Biochemist: An arginine on a target loop meets several binder side chains at once. What are the two proteins?

Structural biologist: The target is a KTSC domain-containing protein from Hyphomicrobiales, and the binder is a nanobody. Every structure and binding outcome here comes from a prediction model, and none is measured.

Biochemist: Here they are, numbered sequentially along each chain, with no antibody numbering scheme.

Target: MHMKPVKSSMISQVGYDAAKKVLHVHFPSGAQYEYHEVEPETHLALISAKSIGQHFIKHVRGVFKHRQIEATK

Starting nanobody: QVQLVESGGGLAKPGGSLRLSCVATGTPSSSHNTGWYRQAPGKDRELVAEIWRDGLILYADSVKGRFTISRDDAKNAVYLQMSDLKSEDTAVYYCNILRQPGGRYRYANIYYWGQGTRVTVSS

Structure prediction before any mutation:
Amino acid sequence: MHMKPVKSSMISQVGYDAAKKVLHVHFPSGAQYEYHEVEPETHLALISAKSIGQHFIKHVRGVFKHRQIEATK
Amino acid sequence: QVQLVESGGGLAKPGGSLRLSCVATGTPSSSHNTGWYRQAPGKDRELVAEIWRDGLILYADSVKGRFTISRDDAKNAVYLQMSDLKSEDTAVYYCNILRQPGGRYRYANIYYWGQGTRVTVSS
């Protein structure tokens, strides 16, 4: 799974593990979240959105189970 | 019951500043994601800024660098400092709490909204 930068003030990078259906989201602060049970279509819609940040807020954040990954020290 | 009361809106000139306040009752705002949305006439409501329970802060592209969200846990309040205001910032601004009940209700988001406070930026 490879993280790719995105054009957004809210999100710095997005990665998707299609086999596990896990969406990885990195924020400019360094925070890292995983979103689970995310279908490939949802990932495509996010990275193709006119506003990736607003799409994330409306369609990902709070829709899918998530886990915060411990950030670096 | 959860209640949110916004204040601080009004008329500003381009380049000006306003500070919005939102006081919550009925739940600690620090236990949830809290923030500000806005809606201009004929447009969809959009996120302006949000602070998550773990301290993560998000800003919309259009306001980053000009607006600052902050939280005062002792007053159960959330603030939006708006600087370098532009005509496109004209909208009704709503305070919001997003409550996500534990495990069982992770997909059942509960949104609480204030009544809104109008911001008008015109020359």
């Amino acid at each position: 799974m490879h993280m790719k930068p995105v054009k957004s003030s809210m999100i710095s990078q997005v990665g998707y593990d299609a086999a596990k259906k896990v969406l990885h989201v990195h924020f400019p602060s360094g925070a890292q979240y995983e979103y689970h049970e995310v279908e490939p279509e949802t990932h495509l819609a996010l990275i193709s959105a006119k506003s990736i940040g607003q799409h994330f807020i409306k369609h990902v954040r709070g829709v899918f189970k998530h886990r915060q990954i411990e950030a670096t020290k | 019951q959860v209640q949110l009361v916004e204040s601080g809106g009004g008329l500003a000139k381009p380049g000006g500043s306003l500070r919005l306040s939102c006081v919550a009752t009925g739940t600690p705002s620090s236990s949830h994601n809290t923030g500000w949305y806005r809606q201009a006439p004929g447009k969809d409501r959009e996120l302006v800024a949000e602070i998550w329970r773990d301290g993560l802060i998000l800003y919309a592209d259009s306001v980053k660098g000009r607006f600052t969200i902050s939280r005062d846990d002792a007053k159960n309040a959330v603030y939006l400092q708006m600087s370098d205001l532009k005509s496109e910032d004209t909208a009704v601004y709503y305070c919001n709490i997003l409550r996500q009940p534990g495990g069982r209700y992770r997909y059942a988001n509960i949104y609480y909204w204030g009544q809104g406070t109008r911001v008008t930026v015109s020359s």

How do they meet?

Structural biologist: That arginine is target Arg61, touched by binder Tyr37, Glu50, Trp52 and Leu98. CDR2 covers target Phe27 and Tyr33, while the framework reaches target Ser9, Met10 and Ile57. Each candidate is compared with the reference, the best design so far.

Biochemist: What does binder Leu56 to Phe do in CDR2?

Structural biologist: It is predicted to impair binding. The leucine rests against Phe27 on a target strand, and with phenylalanine the model cannot place the binder confidently. The ring may be too bulky.

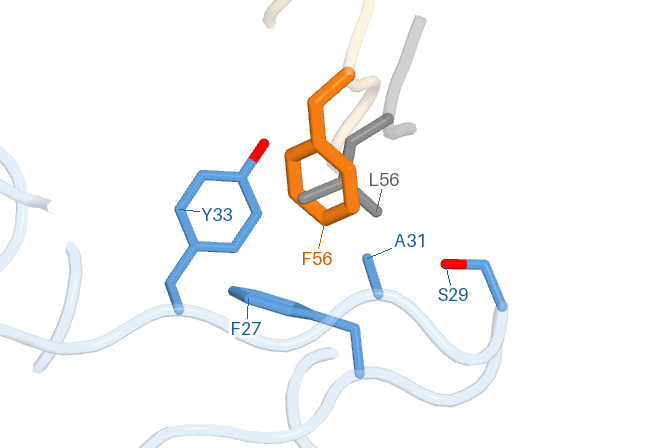
Leu56 to Phe near target Phe27 and Ser29, with the old side chain gray, the new one orange and target residues blue. Only one of the repeated predictions is pictured each time, with dashes for its possible hydrogen bonds; the text follows the consensus of the predictions, so the two can differ.

Biochemist: And Asp54 to Glu with Leu58 to Phe, both in CDR2?

Structural biologist: That candidate is far less likely to bind, by the model. Binder Asp54 hydrogen-bonds to target Tyr33 and Gln68, and binder Leu58 lies against target Met10 and Phe27. No reliable pose remains. Both replacements are larger, and either could spoil the fit.

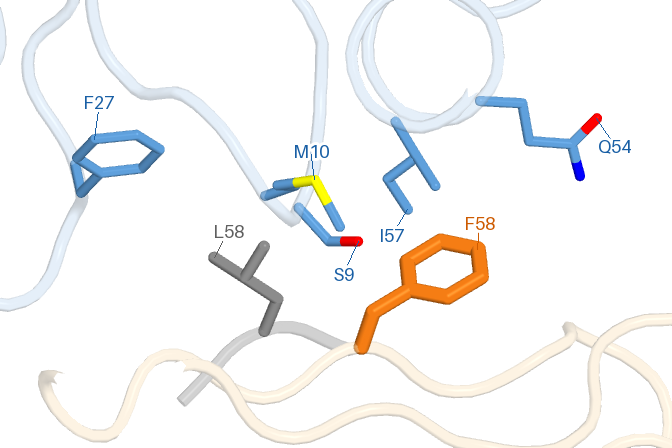
Leu58 to Phe beside target Met10, Phe27 and Ile57.

Biochemist: What about Trp52 to Tyr in CDR2, with Tyr107 to Glu in CDR3?

Structural biologist: The pair underperforms in silico, without a settled pose. Binder Trp52 spans target Phe27, Tyr33, Phe56 and Arg61, whereas binder Tyr107 only grazes target Gly62. A smaller ring probably covers that patch less well, though the added charge could also matter.

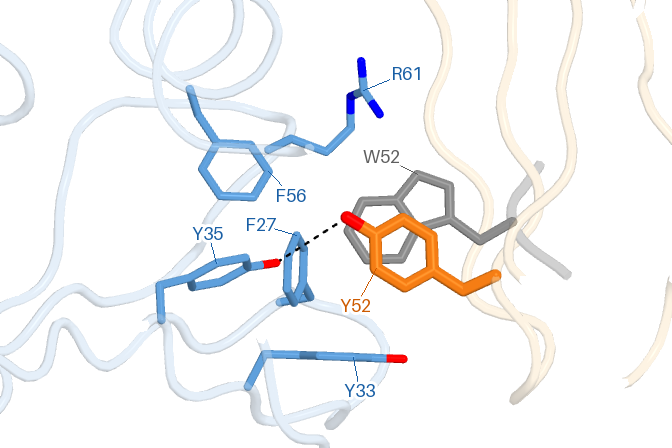
Trp52 to Tyr among target Phe27, Tyr33, Phe56 and Arg61.

Biochemist: Suppose Asp54 to Glu and Leu58 to Phe are joined by Leu56 to Glu.

Structural biologist: This comes out behind in the prediction, and its placement is uncertain. It alters the same contacts as the earlier pair and swaps a leucine against target Phe27 for a charge. The contacts do not explain why the setback is smaller than for that pair.

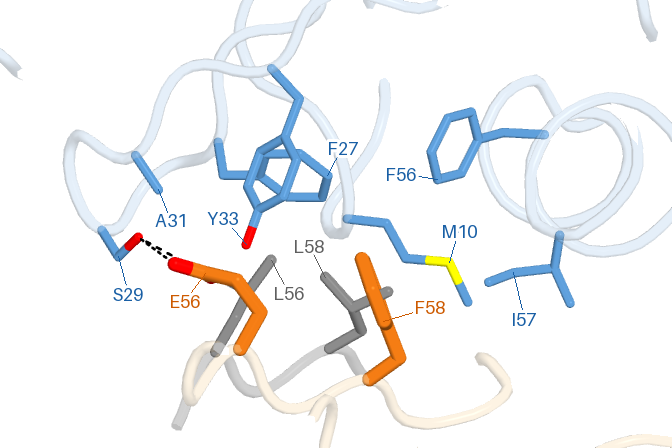
Leu56 to Glu and Leu58 to Phe near target Met10, Phe27 and Ser29.

Biochemist: How does Leu56 to Asn fare, with Arg104 to His in CDR3?

Structural biologist: It is predicted to bind more tightly, and both substitutions enter the reference. Binder Asn56 keeps the contact with target Phe27, and its amide adds a hydrogen bond to Ser29 on a target loop. Binder His104 brushes target Lys65, where the arginine had no lasting partner. The hydrogen bond is a plausible cause, but neither substitution is tested alone.

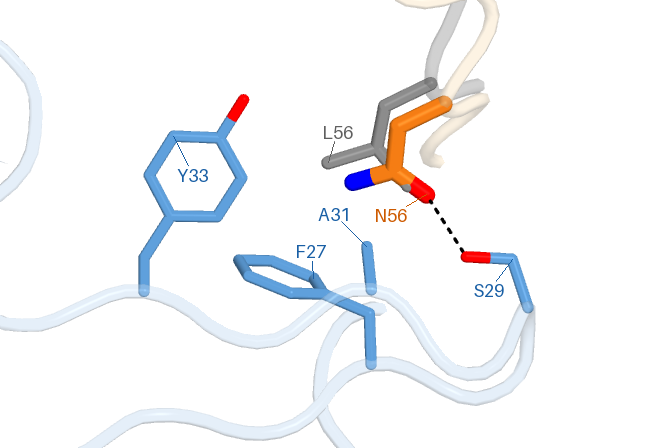
Leu56 to Asn beside target Phe27, Ser29 and Ala31.

Biochemist: What happens with Asn56 to Arg, plus Leu98 to Asp and Tyr107 to Ile in CDR3?

Structural biologist: Predicted binding is much weaker, with no dependable pose. A long, charged side chain replaces the amide bonded to target Ser29, and binder position 98 gives up a nonpolar surface against target Arg61. Binder Tyr107 has no stable contact to lose. The causes cannot be separated.

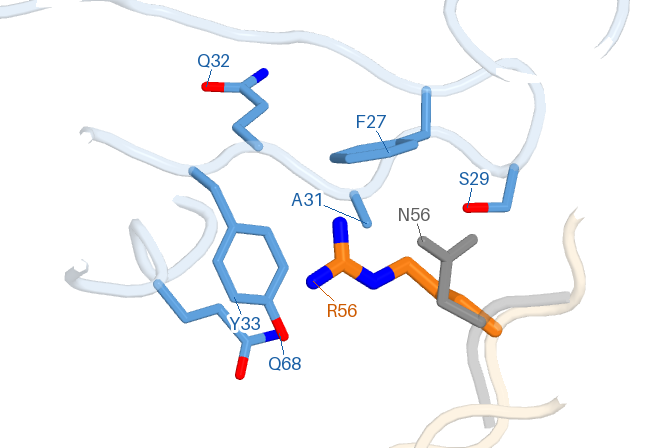
Asn56 to Arg near target Phe27, Ser29 and Tyr33, overlaid on the reference pose.

Biochemist: Take Leu98 to Gln with Tyr105 to Arg, both in CDR3.

Structural biologist: The model rates it less likely to bind. Binder Gln98 hydrogen-bonds to target Arg61 in place of the leucine's packing. Binder Tyr105 lightly touches target Glu37 and Lys65, while Arg105 only skims target Val63. A new hydrogen bond need not repay lost packing, though either substitution could be responsible.

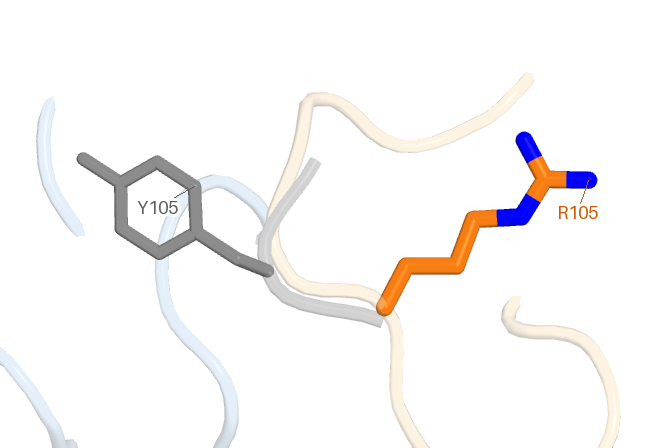
Tyr105 to Arg, with the old binder overlaid on the new pose and no target residue near enough to draw.

Biochemist: And Glu50 to Gln with Asp54 to Ile, in CDR2?

Structural biologist: They fall far behind in the prediction, and the model finds no convincing arrangement. Binder Glu50 forms a salt bridge with target Arg61, which neutral glutamine cannot. Isoleucine's side chain cannot hydrogen-bond to target Tyr33 or Gln68. Either loss might account for it.

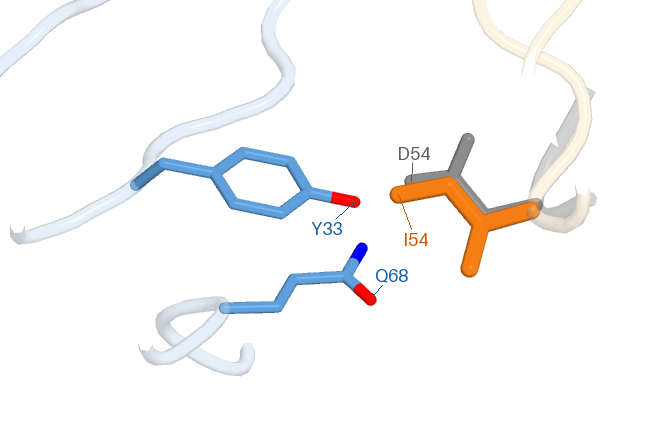
Asp54 to Ile beside target Tyr33 and Gln68, overlaid on the reference pose.

Biochemist: What does Asp54 to Tyr do alone?

Structural biologist: It is predicted to bind more weakly. The ring leans on target Gln68, but the hydrogen bonds to that residue and target Tyr33 disappear. This spot seems to prefer a short hydrogen-bond acceptor.

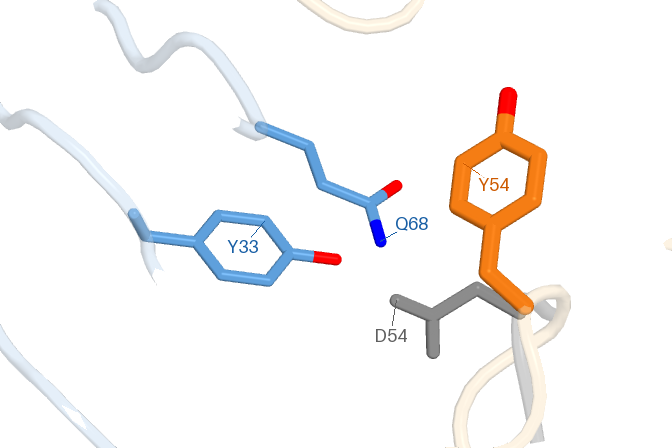
Asp54 to Tyr beside target Tyr33 and Gln68.

Biochemist: How about Glu50 to Tyr with Asn56 to Gly?

Structural biologist: That underperforms badly in silico, leaving the pose unresolved. Tyrosine offers target Arg61 no opposite charge, and glycine has no side chain for target Phe27 or Ser29. Both losses may contribute.

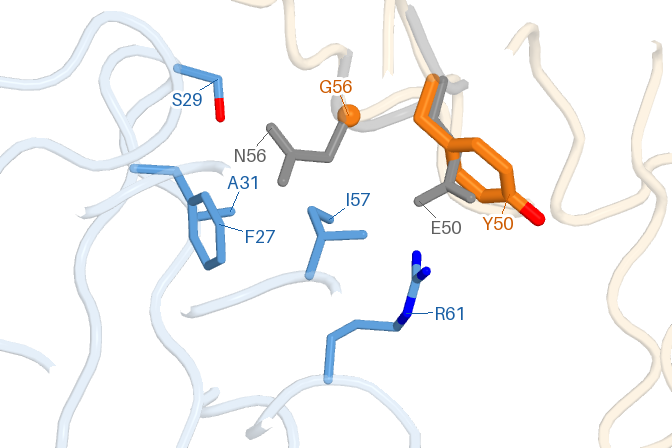
Asn56 to Gly and Glu50 to Tyr near target Phe27, Ser29 and Arg61, overlaid on the reference pose.

Biochemist: What of Gln100 to Leu, His104 to Gly and Tyr105 to Arg, all in CDR3?

Structural biologist: Together they are predicted to improve binding, and all join the reference. Binder Leu100 packs against target His66, which the glutamine hardly reached. Binder Gly104 exchanges a faint contact with target Lys65 for a backbone-to-backbone hydrogen bond with target Val63. Binder Arg105 forms a salt bridge with target Glu37 and lies along target Lys65. That bridge is absent when Arg105 comes with Gln98, so it may depend on glycine letting the loop rearrange.

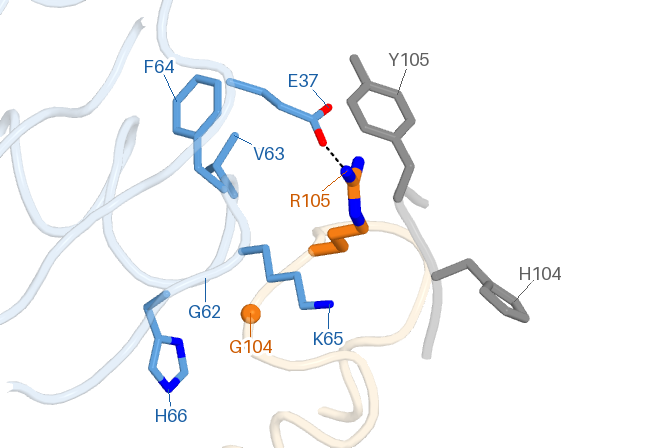
Tyr105 to Arg and His104 to Gly near target Glu37, Val63 and Lys65, with the old binder overlaid on the new pose.

Biochemist: And Leu58 to Gln by itself?

Structural biologist: By the model, binding becomes far less likely, and no trustworthy pose emerges. Binder Leu58 sits against target Met10 and Phe27. A polar amide there would probably shed water without finding a hydrogen-bond partner.

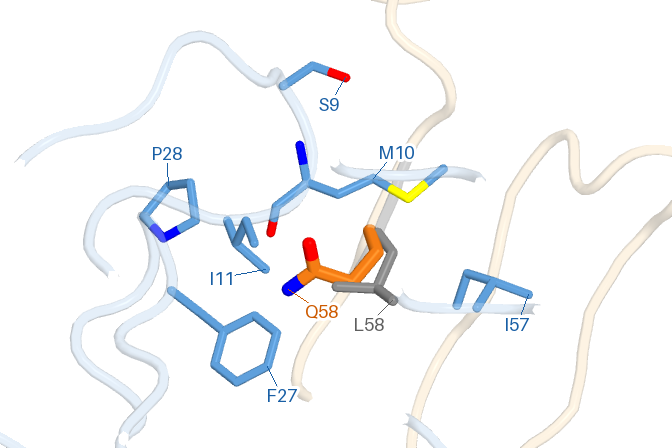
Leu58 to Gln near target Met10 and Phe27, overlaid on the reference pose.

Biochemist: Consider Asn56 to Asp, with Gly104 to Ala and Arg106 to Ser in CDR3.

Structural biologist: These are predicted to impair binding severely, and the binder's position becomes uncertain. Binder Asn56 now touches target Ala31 as well as Phe27 and Ser29, and a charge may suit that partly nonpolar spot poorly. Binder Gly104 and Arg106 both make backbone hydrogen bonds with target Val63. Alanine could restrict the loop, and serine would reduce the arginine's packing on that valine. None is isolated.

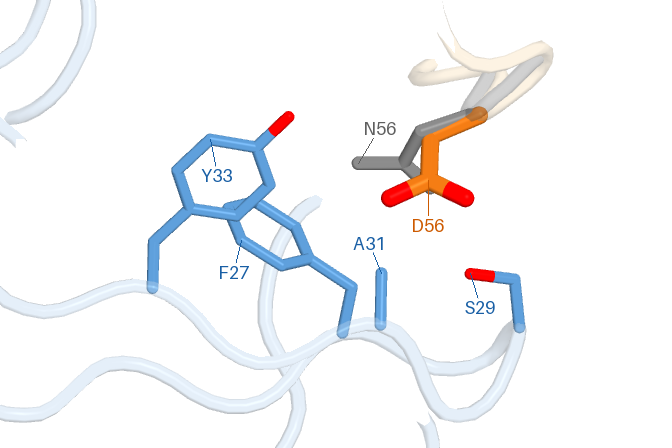
Asn56 to Asp near target Phe27, Ser29 and Ala31, overlaid on the reference pose.

Biochemist: What about Glu50 to Asp alone?

Structural biologist: It comes out far behind in the prediction, with no credible pose. The charge is unchanged, but aspartate is one carbon shorter. The salt bridge to target Arg61 apparently needs glutamate's reach.

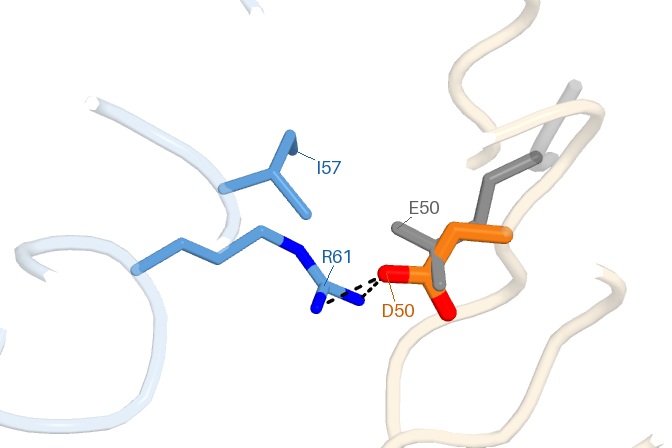
Glu50 to Asp beside target Ile57 and Arg61.

Biochemist: And Asn33 to Tyr, in the binder's CDR1?

Structural biologist: It outperforms the reference in silico and replaces it. The asparagine scarcely reaches target Arg61, while the tyrosine packs against it, and aromatic rings generally suit arginine's flat, charged end. Binder Leu98 loses its contact with that arginine, and binder Gly104 gains a backbone hydrogen bond with target Phe64, so the benefit may be partly indirect.

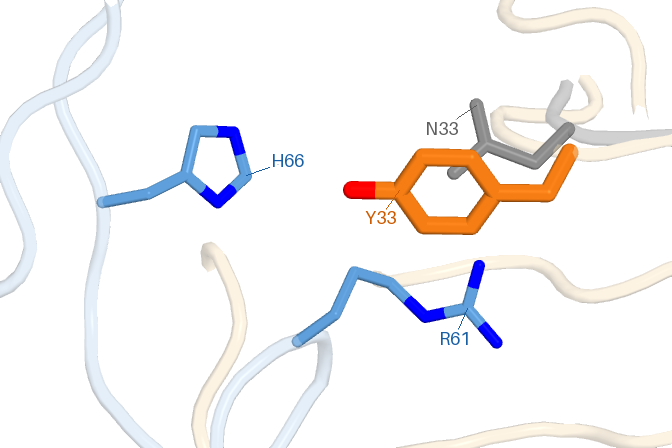
Asn33 to Tyr near target Arg61 and His66.

Biochemist: What follows from binder Tyr33 to Glu, with Gly103 to Ser and Arg106 to Leu in CDR3?

Structural biologist: The candidate is predicted to bind much more weakly, and the model settles on no pose. The ring against target Arg61 is gone. Serine might strain the backbone where binder Gly103 hydrogen-bonds to the main chain of target His66, and leucine changes the side chain resting on target Val63. Any of these could matter.

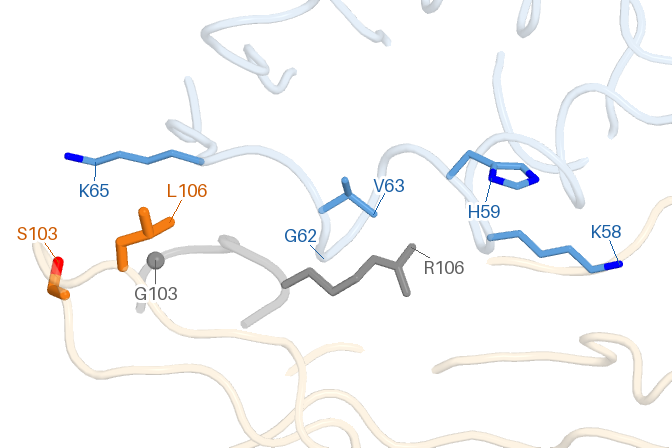
Arg106 to Leu and Gly103 to Ser near target Gly62, Val63 and Lys65, overlaid on the reference pose.

Biochemist: Which design is best overall?

Structural biologist: The one carrying Asn33 to Tyr, Leu56 to Asn, Gln100 to Leu, Arg104 to Gly and Tyr105 to Arg. It is far more likely to bind than the start, by the model, though its predicted interface is only moderately confident.

Its sequence is: QVQLVESGGGLAKPGGSLRLSCVATGTPSSSHYTGWYRQAPGKDRELVAEIWRDGNILYADSVKGRFTISRDDAKNAVYLQMSDLKSEDTAVYYCNILRLPGGGRRYANIYYWGQGTRVTVSS

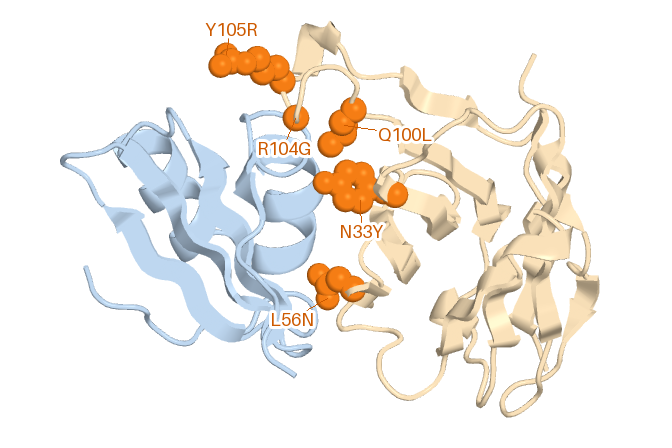
The final complex, with the target pale blue, the binder pale orange and side chains that differ from the start as orange spheres.

Biochemist: So what does this target want from a binder?

Structural biologist: The predictions favor surrounding target Arg61 with binder Glu50 for charge and reach, Tyr33 and Trp52 for aromatic packing, and Tyr37 for a hydrogen bond. They favor nonpolar binder Leu58 against target Met10 and Phe27, flanked by short polar side chains: Asp54 for target Tyr33 and Gln68, and Asn56 for target Ser29. Framework Leu47 on target Met10 and Ile57, and framework Asp61 at target Ser9, persist but are never varied.

In CDR3, the favored design bonds the backbone of binder Gly103, Gly104 and Arg106 to target Val63, Phe64 and His66, pairs binder Arg105 with target Glu37, and rests binder Leu100 on target Gly62. The evidence there comes from combined substitutions.

The clearest things to avoid, by the model, are a shorter acid at binder position 50, a polar amide at 58, and bulky rings at 54 or 56. Less certainly, the predictions disfavor a charge at 56, a smaller ring at 52, and side chains on those CDR3 glycines.